Mutations in a nanobody against a Bartonella MarR-family transcriptional regulator

The target is a MarR-family transcriptional regulator from Bartonella, and the sequence shown may be one domain of it: MKNANQSVLFIDLLFKVSRKLRNLLDARIREHGLTLARALTLSALKDQDDFFQKNLAEELGIEHATLVRLIDALEEQGLVVRNVAEDDRRAKRVTLTPEGRETVEEIEAYASELSRDVMSGIKETGIVGAMGVLQHIADAVEKEGHA
The binder is a nanobody, which starts from this sequence: QVQLQESGGGLVQAGGSLRLSCAASERLSSFIAMGWFRQGPGKEREFAAAIRWSSGSTYYADSVKGRFTISRDNDKNTVYLQMNSLKPDDTAVYYCAASTLFGGYKNFKPEEVSYWGQGTQVTVSS

The predicted pose of the binder on its target:
């Protein structure tokens, strides 16, 4: 497999596919009245019911100032609320409203159907194999960051 | 190209019942919610009922709560409106509506509707 050119070509393809998938998702999500950034923010909040804002920005891989603007927009839409933490008045938690939870459910149902369409015709063994490769790369990247 | 086809309208005496149906011409994974609006004589089109496709949550205008029931059949891409205890004030053209917007019926605004049906007349005689 396996000269250095294959590894370079794979990484290049991974970047190109990631960009194309993000662009497709953003375009489709915008047709439904949200941006991809807002949708991803809402999905992250579903997985952990309340989040300190600094931890949420880290989870999403974005600047704190960018997250503040996203949360402002979502709060104006009635999808999230900010609360001051009981044990630290300087720390703010972000939680989904009931309407926000309904909206995340709709987003996730839509995303699941879109993912199924994009992945149509790919054998499950191929998907599992690819997941293994991606996880190996993720682990190696993490190790390089600590060396 | 999506078409919404209403049926079941007609003339009924006060206190009677009607069941409206609305079928979408094709299965649409992008439908987020479906429902009904109505427009009475000399009035603006107003929200009556909606159902969110993913959760099955239902919403009703105060004027119809307890009397109307919305339901869905996902396999047939169809929503139904069971209208009981009808009053002359329920006389209106009833429009099937579908939204592709996340949270699309939460504010019950006609401008957020993506597809409208042609309407079916319901007339309730006193």
Both the structures and the binding effects described here are computed, the effects by scoring interfaces that a model generates, and nothing is measured.

The first candidate carries K106E in CDR3, with residues counted sequentially along the chain. In the starting design, which serves as the first baseline, Lys106 makes no steady contact with the target. The mutation reverses the side chain's charge. The modelled interface deteriorates, and the baseline stays as it is. The model does not settle on a reliable placement for the variant. The target's Glu99 lies in this region, so a second negative charge may be unwelcome here, though the contacts alone do not prove it.

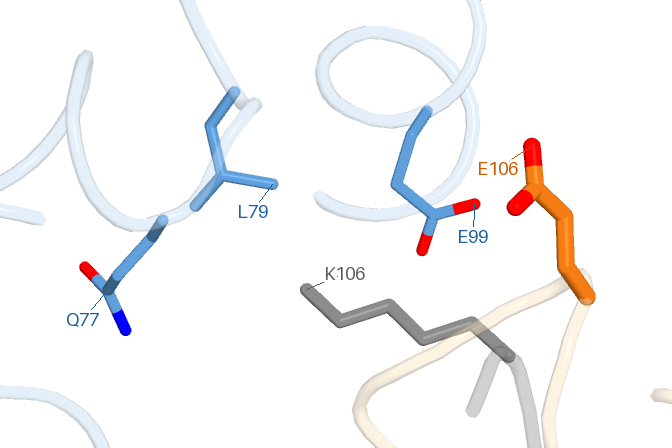
K106E with the target's Gln77, Leu79 and Glu99, the variant laid onto the earlier design's pose; the old side chain is gray, the new one orange and the target's residues blue. Throughout, dashed lines are the polar contacts of just the one model drawn; the discussion ignores those that don't recur across predictions.

The next candidate changes the neighbouring tip of CDR3 with L101R. In the baseline, Leu101 packs against the target's His32. The mutation replaces a greasy side chain with a long, positively charged one. It is predicted to strengthen binding, and the variant becomes the new baseline. Arg101 now packs on the target's Gly33. Elsewhere, the binder's Arg52 gains a hydrogen bond to Thr103, Tyr59 packs on Glu99, and the backbone of Tyr105 bonds to Glu99, while Ile32 loses its packing on Glu106 and Ser55 its hydrogen bond to Glu102. The gain probably owes more to these surrounding contacts than to any charge pairing by Arg101, since none is seen.

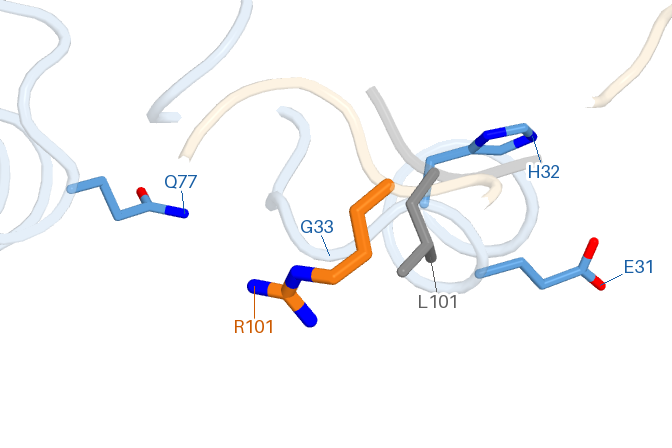
L101R with the target's Glu31, His32, Gly33 and Gln77.

In CDR2, the mutation R52Y removes a positive charge from the middle of the interface. Arg52 forms salt bridges with the target's Glu99, Glu102 and Glu106, packs on Glu102 and hydrogen-bonds to Thr103. With tyrosine in its place, the modelled interface deteriorates sharply, and the baseline is kept. Tyr52 only packs on Glu106, and the whole pose shifts. Ile32 and Ser54 pick up new packing, but Ser57 loses its hydrogen bond to Glu102, and Tyr59 and Tyr105 lose their contacts with Glu99. The likely reason is that an uncharged ring cannot replace the salt bridges to three acidic residues.

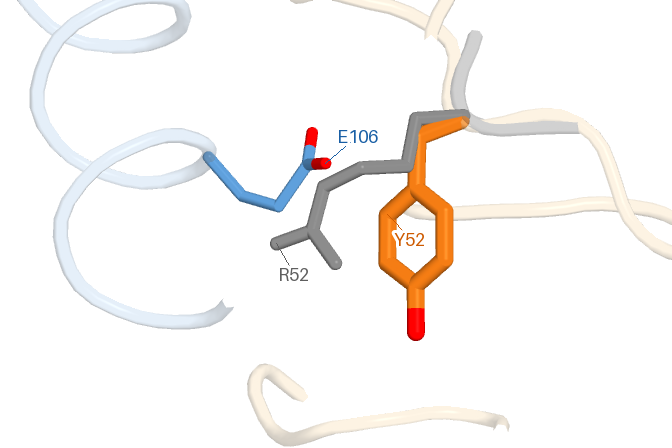
R52Y beside the target's Glu106, with the old binder laid onto the new pose.

Another candidate combines three CDR3 mutations: T100I, G104A and K106E. In the baseline, the backbone of Thr100 hydrogen-bonds to the target's His32, and the backbones of Gly104 and Lys106 both bond to Glu99. Together the mutations are predicted to strengthen binding, and the triple variant becomes the baseline. Ile100 merely grazes Glu31 and His32, while Ala104 now packs on Glu99. Glu106 keeps its backbone bond to Glu99 despite bringing a like charge close to it. Ser54 and Ser55 also gain hydrogen bonds, to Glu106 and Glu102 of the target. The small methyl group of Ala104 may help by adding contact without much bulk, but the three mutations are not separated, so none can be credited alone.

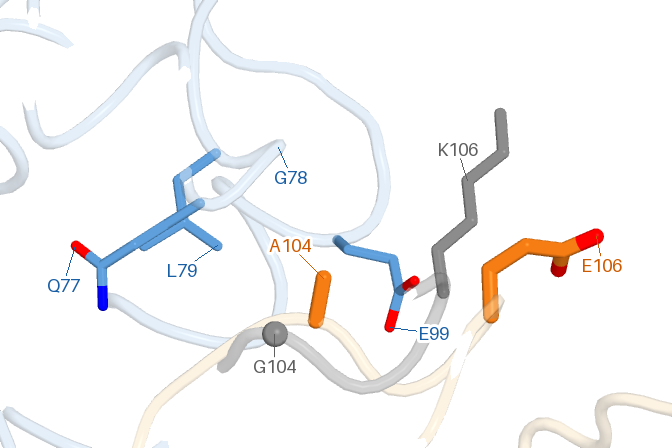
G104A and K106E with the target's Gln77, Gly78, Leu79 and Glu99.

Y105R alters the residue between those last two positions. Tyr105 reaches the target through its backbone, which hydrogen-bonds to Glu99. A positive side chain next to an acidic residue looks reasonable on paper. Even so, the mutation is predicted to weaken binding greatly, and the baseline does not change. No dependable pose emerges for Arg105. The contacts do not explain the result; at most, they suggest that a nearby negative charge is not enough to make arginine acceptable here.

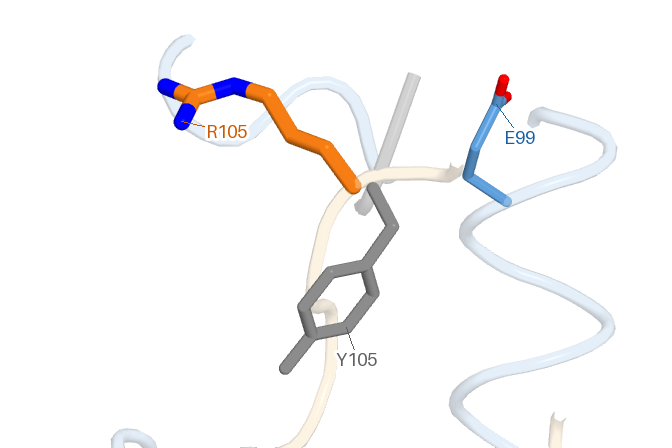
Y105R beside the target's Glu99.

A104E tests the alanine introduced earlier. Ala104 packs on the target's Glu99, and the mutation puts a longer, negatively charged side chain in its place. The modelled interface deteriorates severely, so alanine remains in the baseline. The model gives no trustworthy placement for Glu104. Repulsion between two like charges, Glu104 on the binder and Glu99 on the target, is a plausible cause, and the added size may contribute.

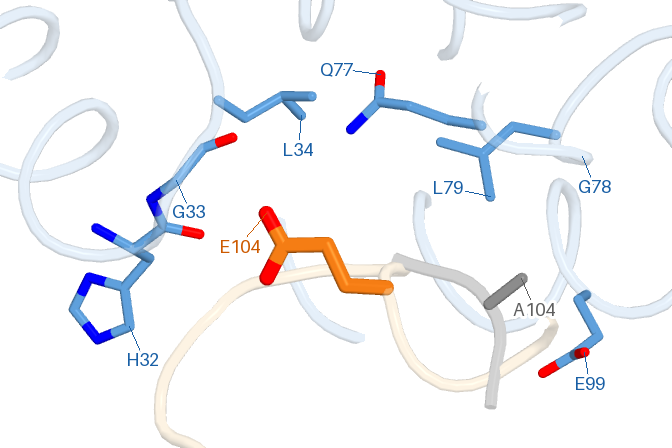
A104E with the target's His32, Gly33, Leu34, Gln77, Gly78, Leu79 and Glu99, the variant laid onto the earlier design's pose.

R52Y now returns, this time in the improved baseline. Arg52 still holds its salt bridges to the target's Glu99, Glu102 and Glu106, packs on the latter two and hydrogen-bonds to Thr103. The new background does not rescue the mutation: it is again predicted to weaken binding by a large margin, and Arg52 is retained. This time no well-defined pose appears at all. The same inference fits both attempts, namely that tyrosine offers no positive charge to the acidic cluster.

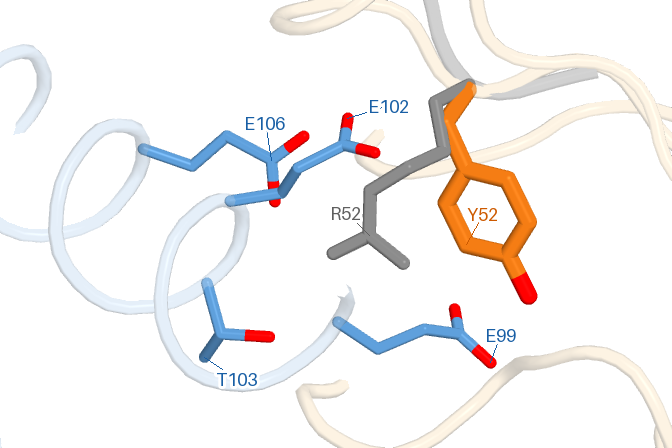
R52Y with the target's Glu99, Glu102, Thr103 and Glu106, the variant laid onto the earlier design's pose.

A further candidate joins R52K, Y59I and A104K. Arg52 has the contacts just described, Tyr59 in CDR2 hydrogen-bonds to the target's Glu99 and packs on it, and Ala104 packs on the same glutamate. The first mutation keeps the positive charge, the second removes a polar aromatic ring, and the third adds a long charged chain. The modelled interface deteriorates heavily, and the baseline stands. None of the three new residues is placed with confidence. Isoleucine cannot form the side-chain hydrogen bond available to tyrosine, which may be part of the loss, but the combination does not show which mutation is responsible.

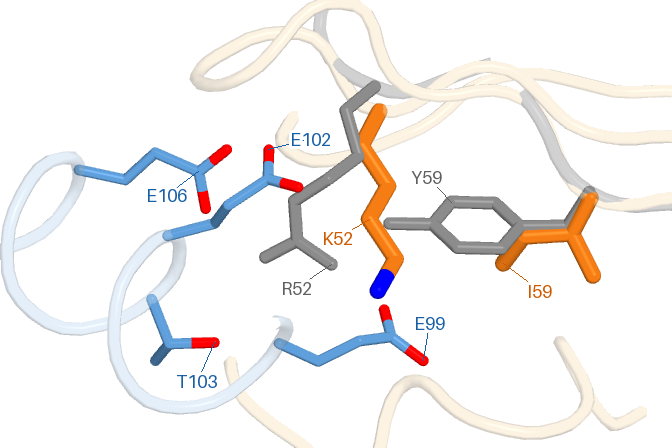
R52K and Y59I with the target's Glu99, Glu102, Thr103 and Glu106, the variant laid onto the earlier design's pose.

S29T, S57P and Y59A are then tried together. Ser29 in CDR1 has no steady contact, Ser57 in CDR2 hydrogen-bonds to the target's Glu102, and Tyr59 bonds to and packs on Glu99. The trio is predicted to weaken binding greatly and is not carried forward. Again the model finds no convincing arrangement for the altered residues. Proline and alanine both lack the side-chain hydroxyl of the residues they replace, so lost polar contacts are a reasonable suspicion, although the individual effects remain unknown.

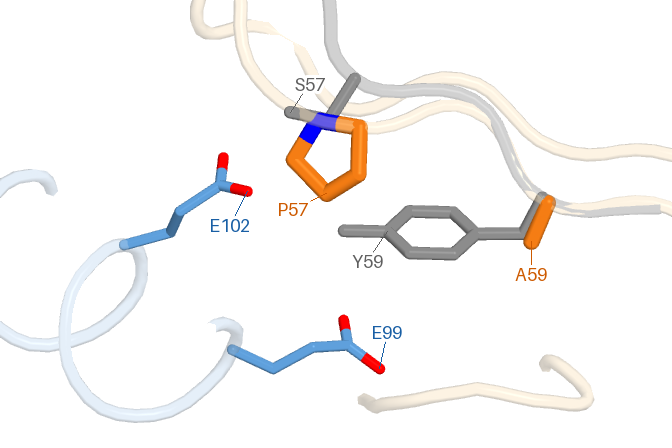
Y59A and S57P with the target's Glu99 and Glu102, the variant laid onto the earlier design's pose.

I100Y enlarges a CDR3 residue that only grazes the target's Glu31 and His32. A tyrosine could in principle reach for more contact. Instead, the modelled interface deteriorates markedly, and Ile100 stays in the baseline. Tyr100 has no reliable pose. The larger ring may be hard to accommodate, but no modelled contact confirms this.

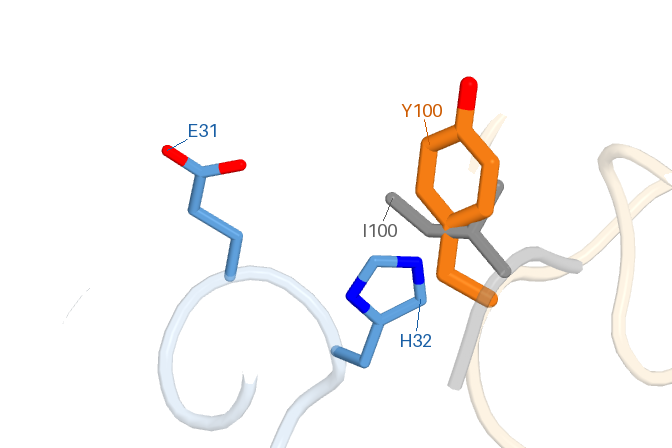
I100Y with the target's Glu31 and His32, the variant laid onto the earlier design's pose.

G103Y also adds bulk, at a position with no side chain to begin with. Gly103 contributes through its backbone, which hydrogen-bonds to the target's Thr103. The mutation is predicted to weaken binding strongly, and the baseline keeps its glycine. Tyr103 cannot be placed with any certainty. A plausible reading is that a large ring disturbs a spot where the backbone itself sits close to the target.

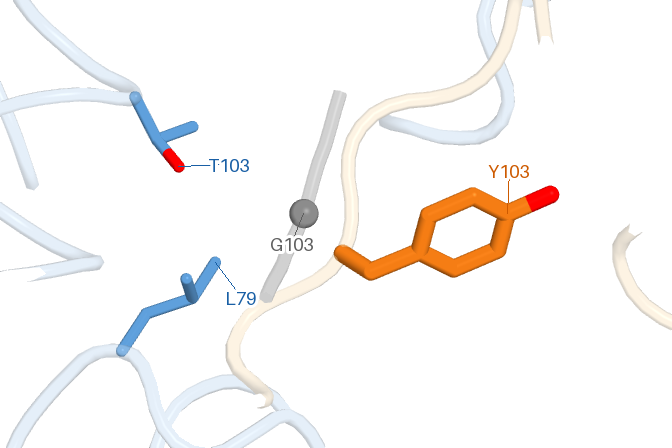
G103Y with the target's Leu79 and Thr103, the variant laid onto the earlier design's pose.

S29H replaces a small polar residue in CDR1 with a larger aromatic one. Ser29 makes no steady contact in the baseline. The predicted binding is essentially unchanged, and the baseline is left alone. His29 makes no lasting contact either, which is consistent with the neutral result.

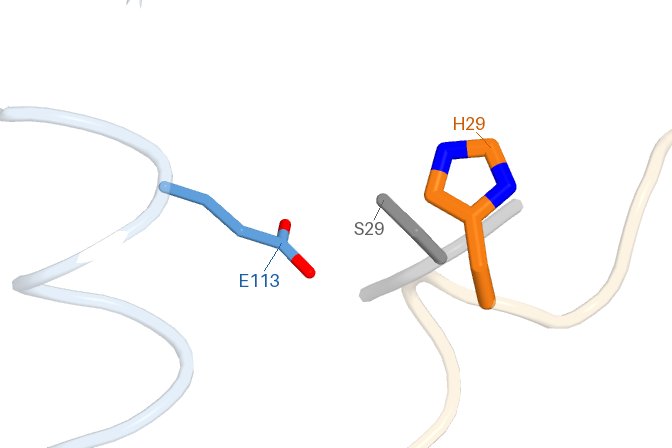
S29H beside the target's Glu113.

Three mutations, S57R, R101L and E106R, come next. Ser57 hydrogen-bonds to the target's Glu102, Arg101 packs on His32 and Gly33, and Glu106 bonds to Glu99 through its backbone while holding a like charge near it. Two mutations add positive charge, and the other restores the original leucine. The modelled interface deteriorates badly, and the baseline is unchanged. No confident placement is found for any of the new residues. Since the added charges might have been expected to suit this acidic surface, the contacts leave the result unexplained, and the blame cannot be divided.

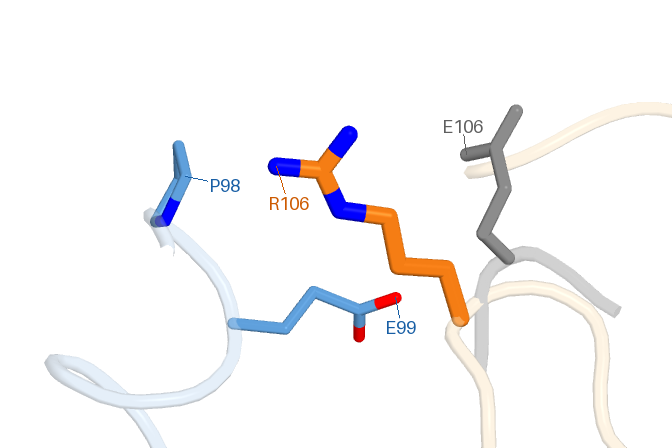
E106R with the target's Pro98 and Glu99, the variant laid onto the earlier design's pose.

Another triple candidate carries S54T, S55R and I100T. Ser54 hydrogen-bonds to the target's Glu106 and packs on it, Ser55 bonds to Glu102, and Ile100 grazes Glu31 and His32. Overall the predicted binding holds level, so the baseline is not replaced. Thr54 touches Glu106 only lightly, whereas Arg55 packs on Glu102 and forms a salt bridge with Glu105, and the backbone of Thr100 hydrogen-bonds to His32. Gains and losses may roughly cancel.

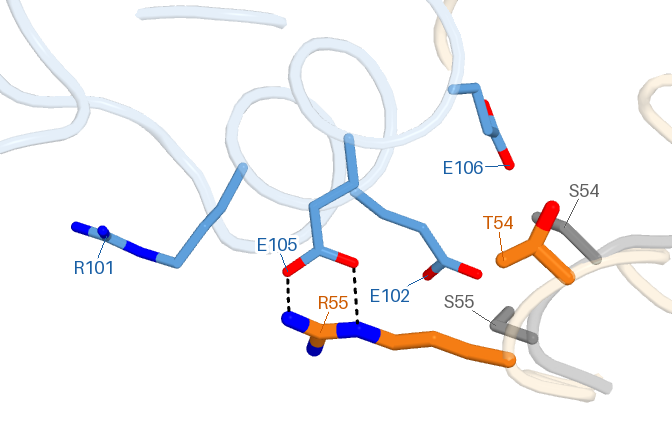
S55R and S54T with the target's Arg101, Glu102, Glu105 and Glu106.

F108W exchanges one aromatic residue for a larger one near the end of CDR3. Phe108 has no steady contact with the target. The modelled interface improves, and the variant becomes the baseline. Trp108 does not touch the target steadily either, so the contacts do not account for the gain. An indirect effect, such as better packing within the nanobody, is possible but not shown.

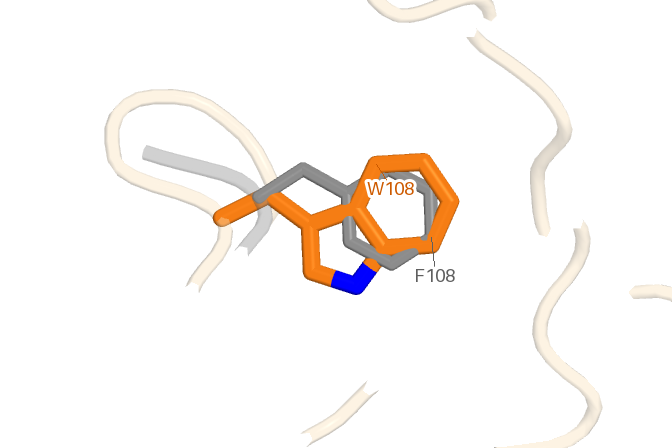
F108W, with no target residue close enough to be drawn.

Y59S isolates a position previously changed only in combinations. Tyr59 now hydrogen-bonds to the target's Glu99 and Glu102 and packs on Glu99. Serine keeps a hydroxyl but loses the ring. The mutation is predicted to weaken binding, and Tyr59 is kept. Ser59 scarcely meets Glu99. Arg52 loses its salt bridge with Glu102 and its bond to Thr103, and Arg101 loses its packing on His32, while the binder's Glu106 gains packing on Glu99. The shorter side chain probably cannot span the same distance.

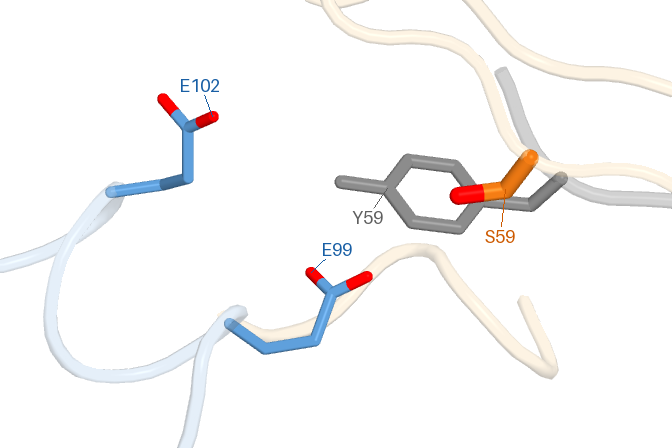
Y59S with the target's Glu99 and Glu102.

F102L trims the most buried-looking contact of CDR3. Phe102 packs on the target's His32, Leu34, Glu106, Ile107 and Tyr110, and its backbone bonds to the backbone of His32. With leucine, the modelled interface deteriorates, and the baseline holds. Leu102 keeps the backbone bond and most of the packing but no longer reaches Tyr110, and Arg101 loses its packing on His32. Leucine is still hydrophobic, so the loss likely reflects its smaller, non-aromatic side chain.

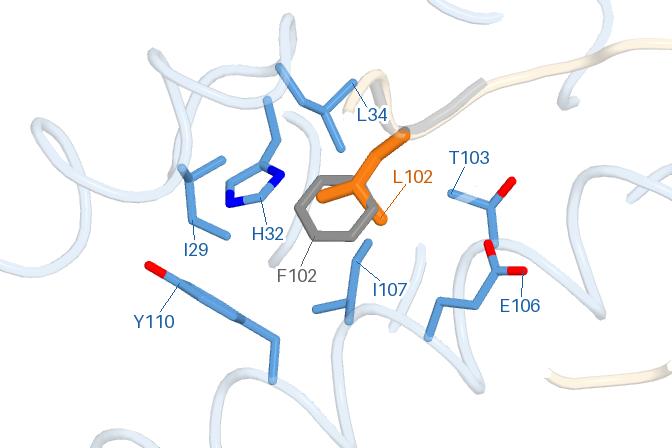
F102L with the target's Ile29, His32, Leu34, Thr103, Glu106, Ile107 and Tyr110.

S57E places a negative charge where Ser57 hydrogen-bonds to the target's Glu102. It is predicted to weaken binding drastically, and serine stays. No credible pose is obtained for Glu57. Repulsion from Glu102 is the simplest explanation.

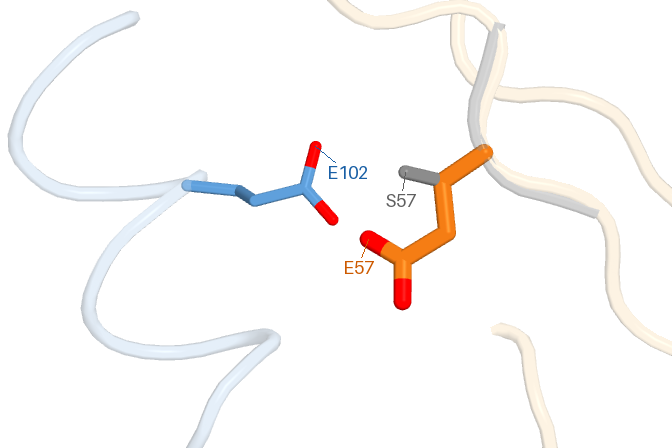
S57E beside the target's Glu102, the variant laid onto the earlier design's pose.

The best design overall is therefore the baseline that gained F108W. It combines L101R, T100I, G104A, K106E and F108W, and its predicted binding is far better than that of the starting design: QVQLQESGGGLVQAGGSLRLSCAASERLSSFIAMGWFRQGPGKEREFAAAIRWSSGSTYYADSVKGRFTISRDNDKNTVYLQMNSLKPDDTAVYYCAASIRFGAYENWKPEEVSYWGQGTQVTVSS

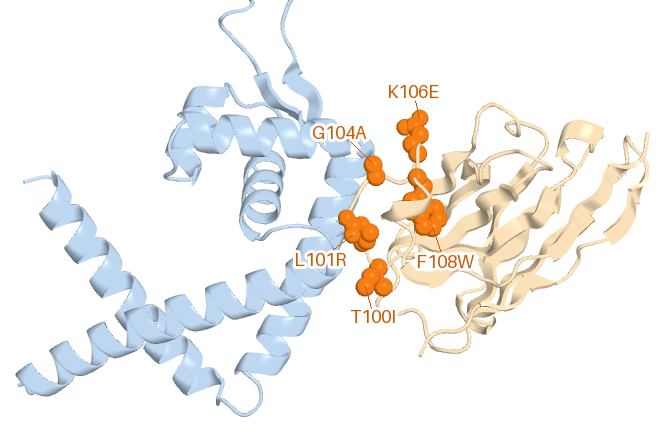
The whole final complex, with the target pale blue, the binder pale orange and the side chains that differ from the start shown as orange spheres.

The predictions favor a binder that answers this target's acidic helix surface, Glu99, Glu102 and Glu106, with a few well-placed groups. Arg52 is central: tyrosine fails there twice, and lysine fares no better in a combination that leaves its own effect uncertain. Tyr59 supplies both a ring and a hydrogen bond, and serine alone is a poor substitute. Ser57 suits a small polar side chain, with glutamate clearly disfavored. Ser54 and Ser55 also bond to the glutamates, but seem more tolerant, since threonine and arginine there, alongside I100T, leave the prediction level.

In CDR3, position 102 favors a large aromatic side chain against His32, Leu34, Ile107 and Tyr110. Arginine is preferred to leucine at 101 in the one direct comparison. Around it, compactness matters: glycine at 103, and alanine at 104, where glutamate does badly. Tyrosine is disfavored at 100 and arginine at 105. Glutamate at 106 is less clear, being unfavorable alone in the starting design yet part of a successful trio later. Tryptophan at 108 helps for reasons the contacts do not reveal.

What the predictions advise against is new negative charge at 57 or 104, bulk at 100 or 103, and the assumption that any added positive charge will help because the surface is acidic.